# An antibody Fv against an archaeal DUF2283 protein

A tyrosine sits among acidic side chains on the strands of the target, a DUF2283 domain-containing protein from Archaea. All structures and outcomes described here are computed predictions, and none has been tested experimentally.

Target: MKVEYDKEADAAYIYLKYPILDGEAKRTIQLNDNIVLDFDKDKKLIGVEILDASSVLNRKALLEVQSS

Starting design: VH: EVQLLESGGGLVQPGGSLRLSCAASGFDEFVLKESWVRQAPGKGLEWVSSILPEIDTTYYADSVKGRFTISRDNSKNTLYLQMNSLRAEDTAVYYCAREIRQPGLRGKQQEVWGQGTTVTVSS VL: QAVLTQPASLSASPGASASLTCTLRSGINVGGKRIYWYQQKPGSPPQYLLRYSSGSIKQQGSGVPSRFSGSKDASANAGILLISGLQSEDEADYYCMIIQNNRWVFGGGTKLTVL

Structure prediction before any mutation:
Amino acid sequence: MKVEYDKEADAAYIYLKYPILDGEAKRTIQLNDNIVLDFDKDKKLIGVEILDASSVLNRKALLEVQSS
Amino acid sequence: EVQLLESGGGLVQPGGSLRLSCAASGFDEFVLKESWVRQAPGKGLEWVSSILPEIDTTYYADSVKGRFTISRDNSKNTLYLQMNSLRAEDTAVYYCAREIRQPGLRGKQQEVWGQGTTVTVSS
Amino acid sequence: QAVLTQPASLSASPGASASLTCTLRSGINVGGKRIYWYQQKPGSPPQYLLRYSSGSIKQQGSGVPSRFSGSKDASANAGILLISGLQSEDEADYYCMIIQNNRWVFGGGTKLTVL
């Protein structure tokens, strides 16, 4: 599991599988403006994108994402 | 190569109805959002409506809410805009657009637009 | 007050650079926004150019030359489209857009003339 965070964009990506290979994601679900889920061919969750991370994540989670 | 083609435009009287279609070809997965955007003659771009295709969440501009309905037929890979109670100010070229992206913060992102279909509302 | 403000027109010479601004109204901070840019030539549909979030998170549209780039000016609360090495075919209307409360909000557009 790997987490990337860009402070300038206030955006995070949580890799539940790392790396995600080209073509490995087969389905993407946008839940709302801030959260996108990526799935493989077997419908397993492989990644989560979080936009406006400072407004979406609670304080402890945000600190962990920022320290990664 | 992904291509979008709008159809269903035409001349209609005020109060009338039209259904626009947007067919996609050469396309596959990773569609985040599908949208209709219109442009009145000599004017700028105006967003009309969007749908999140996997969960059927829909959004509308205030100017069309209650009169227009966005929908999608996944089996035909086709987006629709049902337009009712049409007004002169709905006269425009209507474009459909798709947002596509790959995983990761720096994943490639693409937005594809169709050529447009013209709607004219006139007596 | 408009959500996004773009100058109505801008002129620049071939080979020079043009800097097109997209200013967000007070109360909406450019830092937290993804800025989308579009080009539209007369008689043609709009074409997606790029989306800019930060120096490390930015996406170029397919087939869009690298001489088109985005940035932000935090002190002006604005998104910026930079077009370097201007060519005559860059003469077009340019629109910015943000998503605010699940709605697409376009700027009024800038007509770029290459003299």
């Amino acid at each position: 599991m790997k987490v990337e965070y860009d402070k300038e964009a206030d955006a995070a990506y949580i890799y539940l599988k790392y790396p995600i290979l080209d073509g490995e994601a087969k389905r993407t679900i946008q839940l709302n403006d801030n959260i996108v889920l990526d799935f493989d061919k077997d419908k397993k969750l492989i990644g989560v994108e979080i936009l406006d991370a400072s407004s979406v994540l609670n304080r402890k989670a945000l600190l962990e994402v920022q320290s990664s | 190569e992904v291509q979008l083609l709008e159809s269903g435009g035409g001349l209609v009287q005020p109060g009338g109805s039209l259904r626009l279609s947007c067919a996609a070809s050469g396309f596959d997965e990773f569609v985040l959002k599908e949208s209709w955007v219109r442009q009145a003659p000599g004017k700028g771009l105006e967003w009309v409506s969007s749908i999140l295709p996997e969960i059927d969440t829909t959004y509308y501009a205030d100017s069309v809410k209650g009169r227009f309905t966005i929908s999608r037929d996944n089996s035909k890979n086709t987006l629709y805009l049902q337009m009712n109670s049409l007004r002169a100010e709905d006269t425009a070229v209507y474009y459909c657009a798709r947002e596509i992206r790959q995983p990761g913060l720096r994943g490639k992102q693409q937005e594809v637009w169709g050529q447009g279909t013209t709607v004219t509302v006139s007596s | 007050q408009a959500v996004l403000t773009q100058p109505a027109s801008l002129s620049a010479s071939p080979g020079a650079s043009a800097s097109l601004t997209c200013t967000l109204r007070s109360g909406i901070n450019v830092g937290g926004k993804r800025i989308y840019w579009y080009q539209q030539k007369p008689g043609s549909p709009p074409q997606y150019l790029l989306r800019y979030s930060s120096g490390s998170i930015k996406q170029q549209g397919s087939g869009v030359p690298s001489r088109f780039s985005g940035s932000k000016d935090a002190s002006a609360n604005a998104g910026i489209l930079l077009i370097s090495g201007l060519q005559s075919e860059d003469e077009a209307d340019y629109y910015c857009m943000i998503i605010q409360n699940n709605r697409w909000v376009f700027g009024g557009g800038t007509k770029l003339t290459v003299l």

Binder residues carry the prefix H: (heavy chain) or L: (light chain), and target residues have none. Numbering is sequential along each chain.

## CDR-L3 and the target loop

L:I99→S is expected to enhance affinity and becomes the running best. Isoleucine only grazes D33, whereas serine hydrogen-bonds to it, and L:N102 gains a hydrogen bond to the D33 backbone. A small hydroxyl probably suits this loop carboxylate better than a branched hydrocarbon does.

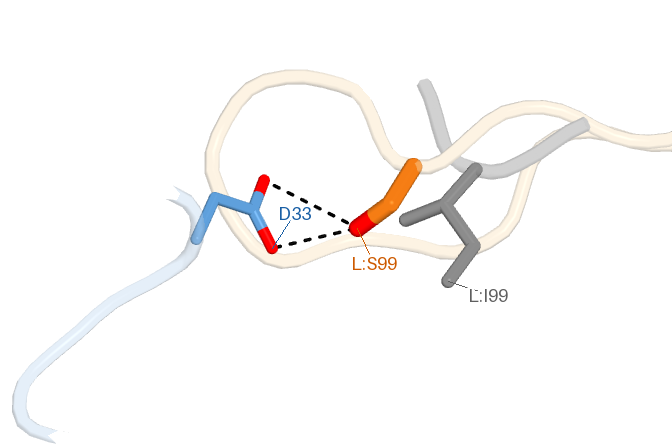
L:I99→S beside D33, with the old side chain in gray, the new one in orange and the target in blue. In every panel, a dashed line is a polar contact in that particular model; the text goes by what most predictions agree on, which may be fewer bonds.

## CDR-H3 and the surrounding loops

A variant with H:K33→R, H:G104→I, L:G32→S and L:I57→D underperforms in silico. H:R33 keeps the salt bridge to D33, H:I104 meets Y13 and I20, and L:S32 hydrogen-bonds to D10 and D52. However, L:D57 puts a negative charge beside D6, where isoleucine rested, and H:L105 loses E4, A11 and A12. Repulsion and lost packing may outweigh the gains.

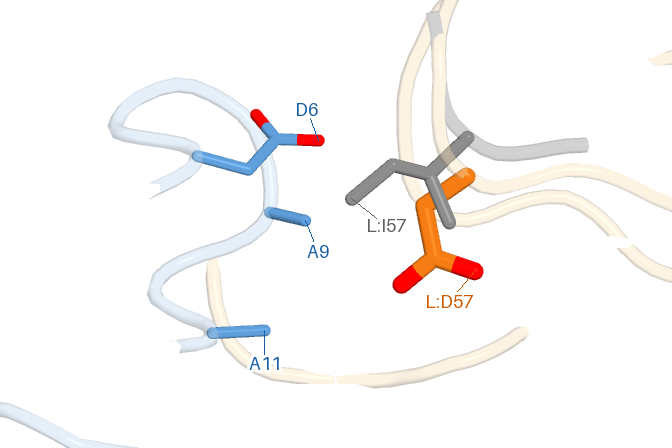
L:I57→D with D6, A9 and A11.

Combining H:Y59→L, H:R101→L, H:L105→V and L:G31→F is expected to reduce affinity sharply. The variant cannot be placed reliably, so its contacts are unknown. In the running best, H:R101 forms salt bridges with D38 and E49, and H:L105 covers a patch around Y13, while H:Y59 and L:G31 are peripheral. The CDR-H3 substitutions are therefore the likelier causes.

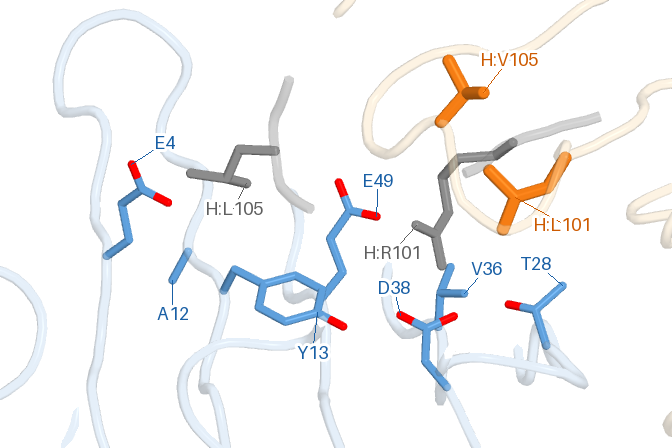
H:L105→V and H:R101→L, overlaid on the earlier pose, with Y13, V36, D38 and E49.

Together, H:K33→M, H:L105→P, H:R106→F and L:N101→D outperform the running best in silico, and all are carried forward. H:F106 trades arginine's salt bridge to E4 for contact with A11, A12, Y13 and E49, and its backbone hydrogen-bonds to E49. It takes over much of the patch that leucine covered, while H:P105 lies against Y13, Y15 and I20. H:M33 gives up the salt bridge to D33, and L:D101 keeps a backbone hydrogen bond to that residue. Better nonpolar coverage plausibly repays the lost charge pairs.

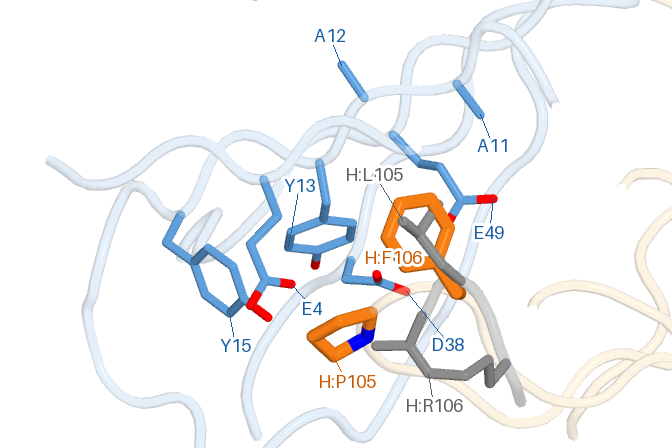
H:L105→P and H:R106→F with E4, A11, A12, Y13, Y15 and E49, the old binder overlaid on the new pose.

## CDR-L2 and the acidic edge

The pair L:S53→K and L:Q100→Y is expected to hurt substantially. Lysine turns a glancing contact with A9 into packing and a hydrogen bond to its backbone, while L:100 stays marginal at D33. Elsewhere, H:R101 loses its salt bridge to D38 and L:R34 loses N34 and L51, which may cost more than the lysine adds.

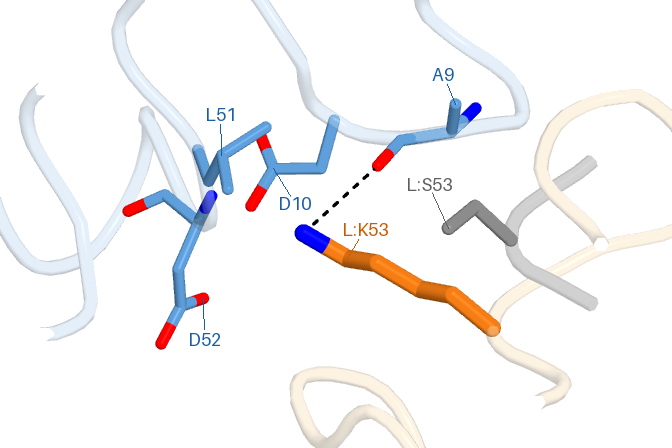
L:S53→K with A9, D10, L51 and D52.

With H:Q109→I as its partner, L:S53→K underperforms in silico. Here the lysine forms salt bridges with D10 and D52 and hydrogen-bonds to the target's S54 and S55, and H:I109 newly reaches L51. Yet L:K33 loses its own bridge to D52, and H:F106 no longer rests against E49. The added charge may simply compete with an existing one.

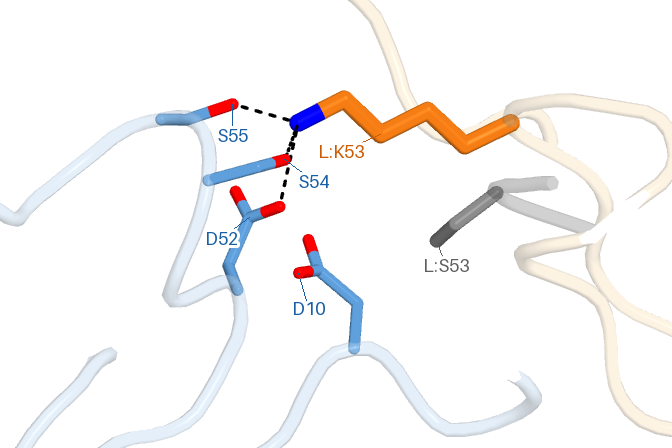
L:S53→K with the target's D10, D52, S54 and S55, the old binder overlaid on the new pose.

H:F106→G with L:S54→A is expected to reduce affinity greatly. Glycine leaves the Y13 patch without its aromatic partner. Alanine cannot make serine's hydrogen bond to D6, and it sits against D10 instead of E8 and A9. Either loss could contribute.

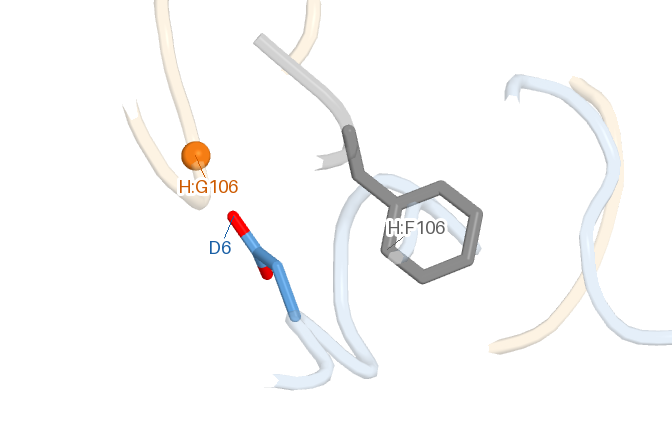
H:F106→G with D6, the old binder overlaid on the new pose.

## CDR-H3, CDR-L1 and CDR-H1

The variant carrying H:G104→T, L:G32→S, L:K33→R and L:S99→A underperforms in silico. L:S32 gains contact with D10, but H:104 loses its backbone hydrogen bond to D38, L:33 its salt bridge to D52, and L:99 its hydrogen bond to D33. These polar losses may add up.

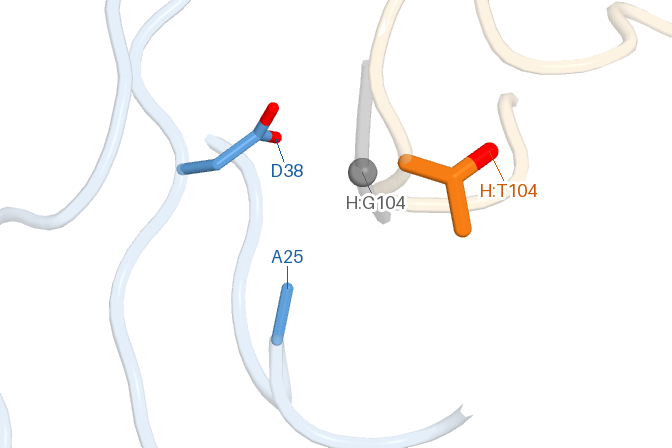
H:G104→T with A25 and D38.

H:F30→V with L:S99→K leaves predicted affinity about unchanged, and neither is kept. Valine meets T28, whereas phenylalanine only brushed K26. Lysine lies against D33 without serine's hydrogen bond, which suggests that the bond is dispensable or can be compensated.

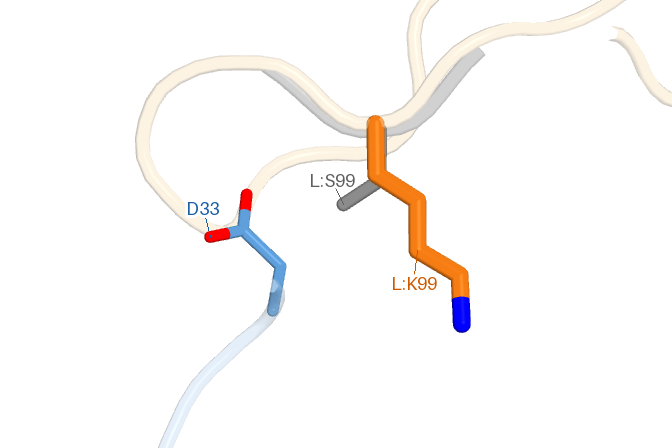
L:S99→K with D33.

Pairing H:E34→M with H:G104→T is expected to help, and this variant becomes the running best. H:34 has no stable target contact before or after, and threonine gives up glycine's backbone hydrogen bond to D38. H:M33 gains a backbone hydrogen bond to Q30 and H:F30 settles against K26, while H:P103 loses K26, R27 and T28. The contacts do not clearly explain the result, although removing a negative charge may help against so acidic a site.

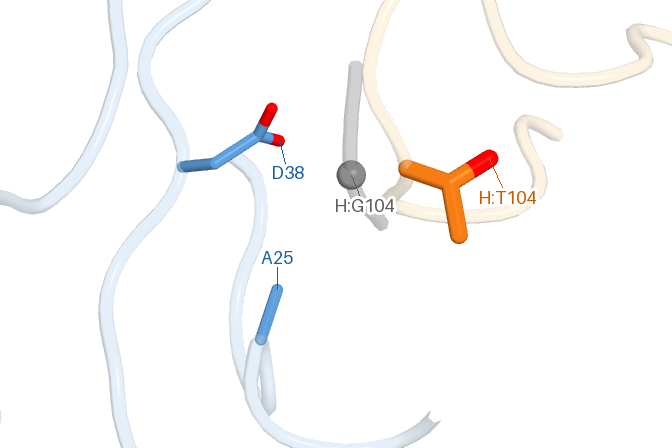
H:G104→T shown alongside A25 and D38.

The combination of H:E29→F, H:F106→G, L:K33→R and L:I57→D underperforms by a wide margin in silico. No dependable pose emerges. H:E29 has no lasting contact to lose, but the other substitutions remove the ring at Y13, alter the partner of D52 and introduce an acid at the position facing D6. Their effects cannot be separated.

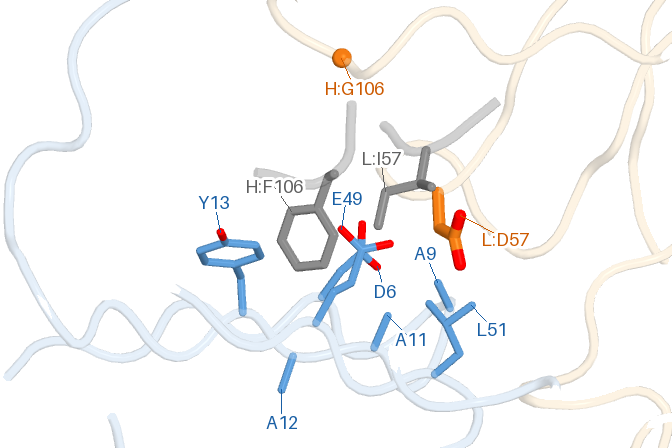
H:F106→G and L:I57→D, overlaid on the earlier pose, with D6, A11, A12, Y13 and E49.

## The rim of the interface

H:Q109→I with L:N29→S is expected to reduce affinity. Neither position holds the target steadily before or after. The effect may be indirect, since hydrogen bonds from H:M33 to Q30 and from L:R34 to N34 disappear.

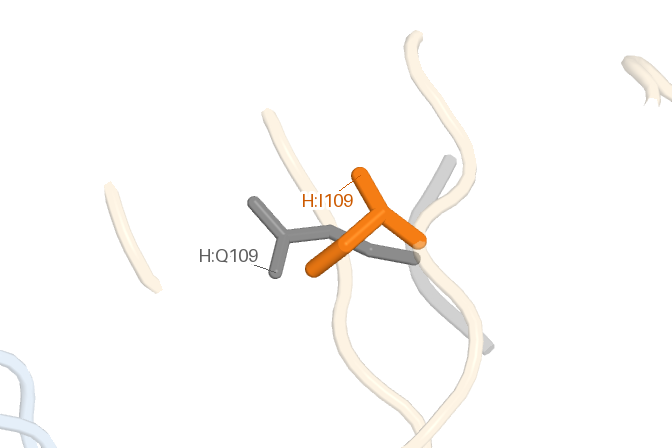
H:Q109→I, with no target residue near enough to draw.

Introducing H:L32→G, H:I55→Y, H:G107→P and L:G31→N is expected to hurt badly. Glycine gives up leucine's packing against T28 and Q30, and tyrosine loses isoleucine's contact with L31. The other substituted positions have little contact either way, but H:F106 loses its hold on E49. Medium-sized aliphatic side chains may fit the strand from T28 to L31 better.

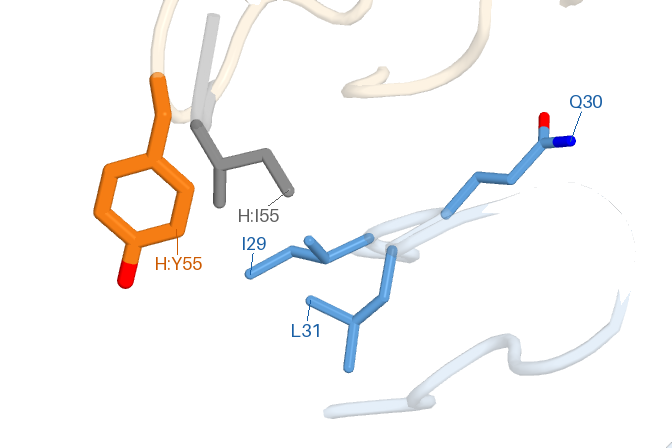
H:I55→Y with I29, Q30 and L31.

A variant with H:E29→F and L:S54→A strongly underperforms in silico. H:29 stays clear of stable contact, while alanine loses the hydrogen bond to D6 and only skims E8 and A9. The H:F106 backbone bond to E49 and the L:K33 bridge to D52 also go. The serine hydroxyl may help seat CDR-L2, although its removal is never tested alone.

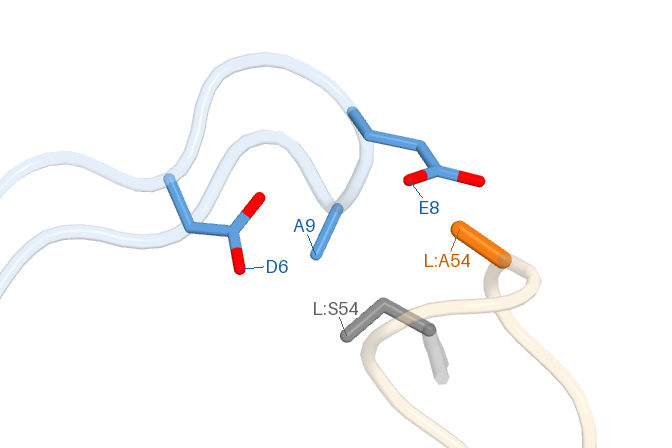
L:S54→A with D6, E8 and A9.

H:E29→F with H:D56→G is expected to reduce affinity markedly. Neither position engages the target in either form. H:F106 gains E4 and L:R34 loses its hydrogen bond to N34, but these modest changes do not explain so large a drop.

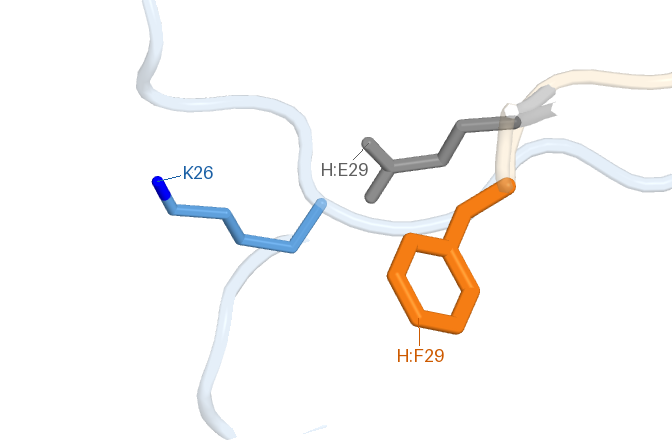
H:E29→F with K26.

## The central strands and their flanks

On its own, H:R101→L underperforms severely in silico. Arginine lies along T28 and V36 and ends in salt bridges with D38 and E49, whereas the leucine variant has no reliable placement. Leucine offers hydrocarbon but no charge, so arginine's reach to the acidic pair probably anchors the complex.

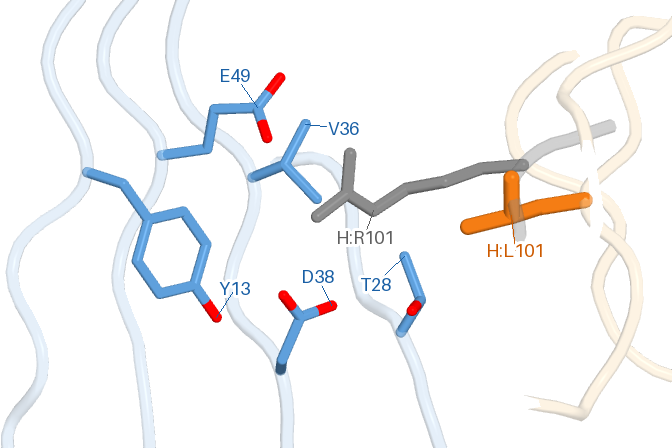
H:R101→L, overlaid on the earlier pose, with Y13, T28, V36, D38 and E49.

The set H:F30→L, H:I55→L, L:G32→E and L:D101→E is expected to hurt. H:L30 exchanges R27 for T28, H:L55 adds I29, L:E32 reaches the target's S55, and L:E101 remains marginal at D33. Meanwhile H:R101 loses V36, H:F106 loses packing with E49, and L:K33 loses its bridge to D52. A new acid beside that lysine may disturb the pairing.

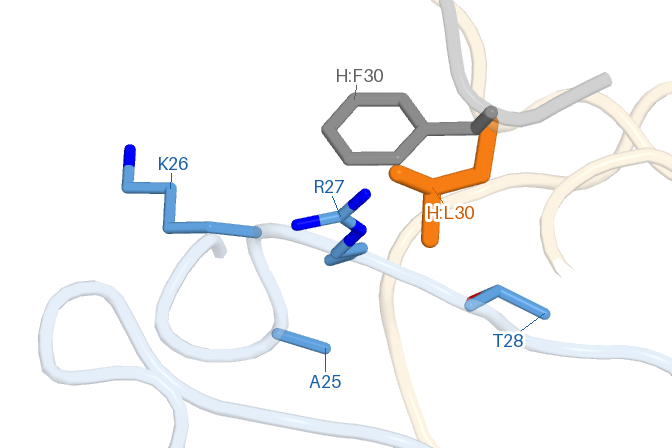
H:F30→L with A25, K26, R27 and T28.

## The whole interface

The best design overall carries H:K33→M, H:E34→M, H:G104→T, H:L105→P, H:R106→F, L:I99→S and L:N101→D. It far outperforms the starting design in silico, and its interface is predicted with confidence.

Final design: VH: EVQLLESGGGLVQPGGSLRLSCAASGFDEFVLMMSWVRQAPGKGLEWVSSILPEIDTTYYADSVKGRFTISRDNSKNTLYLQMNSLRAEDTAVYYCAREIRQPTPFGKQQEVWGQGTTVTVSS VL: QAVLTQPASLSASPGASASLTCTLRSGINVGGKRIYWYQQKPGSPPQYLLRYSSGSIKQQGSGVPSRFSGSKDASANAGILLISGLQSEDEADYYCMISQDNRWVFGGGTKLTVL

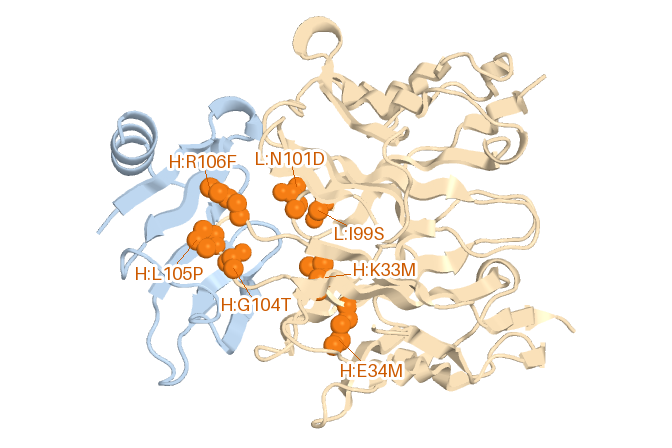
The final complex, with the target in pale blue, the binder in pale orange and side chains that differ from the start as orange spheres.

The predictions favor a binder that pairs with the target's acids while covering the nonpolar patch around Y13. The clearest preference is arginine at H:101, facing D38 and E49. Nearby, phenylalanine at H:106 and proline at H:105 cover A11, A12, Y13 and Y15, and aliphatic side chains at H:32, H:52 and H:55 line the strand from T28 to L31. On the light chain, serine is favored over isoleucine at L:99, facing D33. Variants with several substitutions also point to serine at L:54 for D6 and lysine at L:33 for D52.

The predictions disfavor leucine at H:101. Less certainly, because these changes occur only in combination, they disfavor glycine at H:106, an acid at L:57, lysine at L:53, phenylalanine at H:29, isoleucine at H:109, and replacement of the glycines at L:31 and L:32. Even against this acidic surface, a new salt bridge is not expected to help if it comes at the expense of established contacts.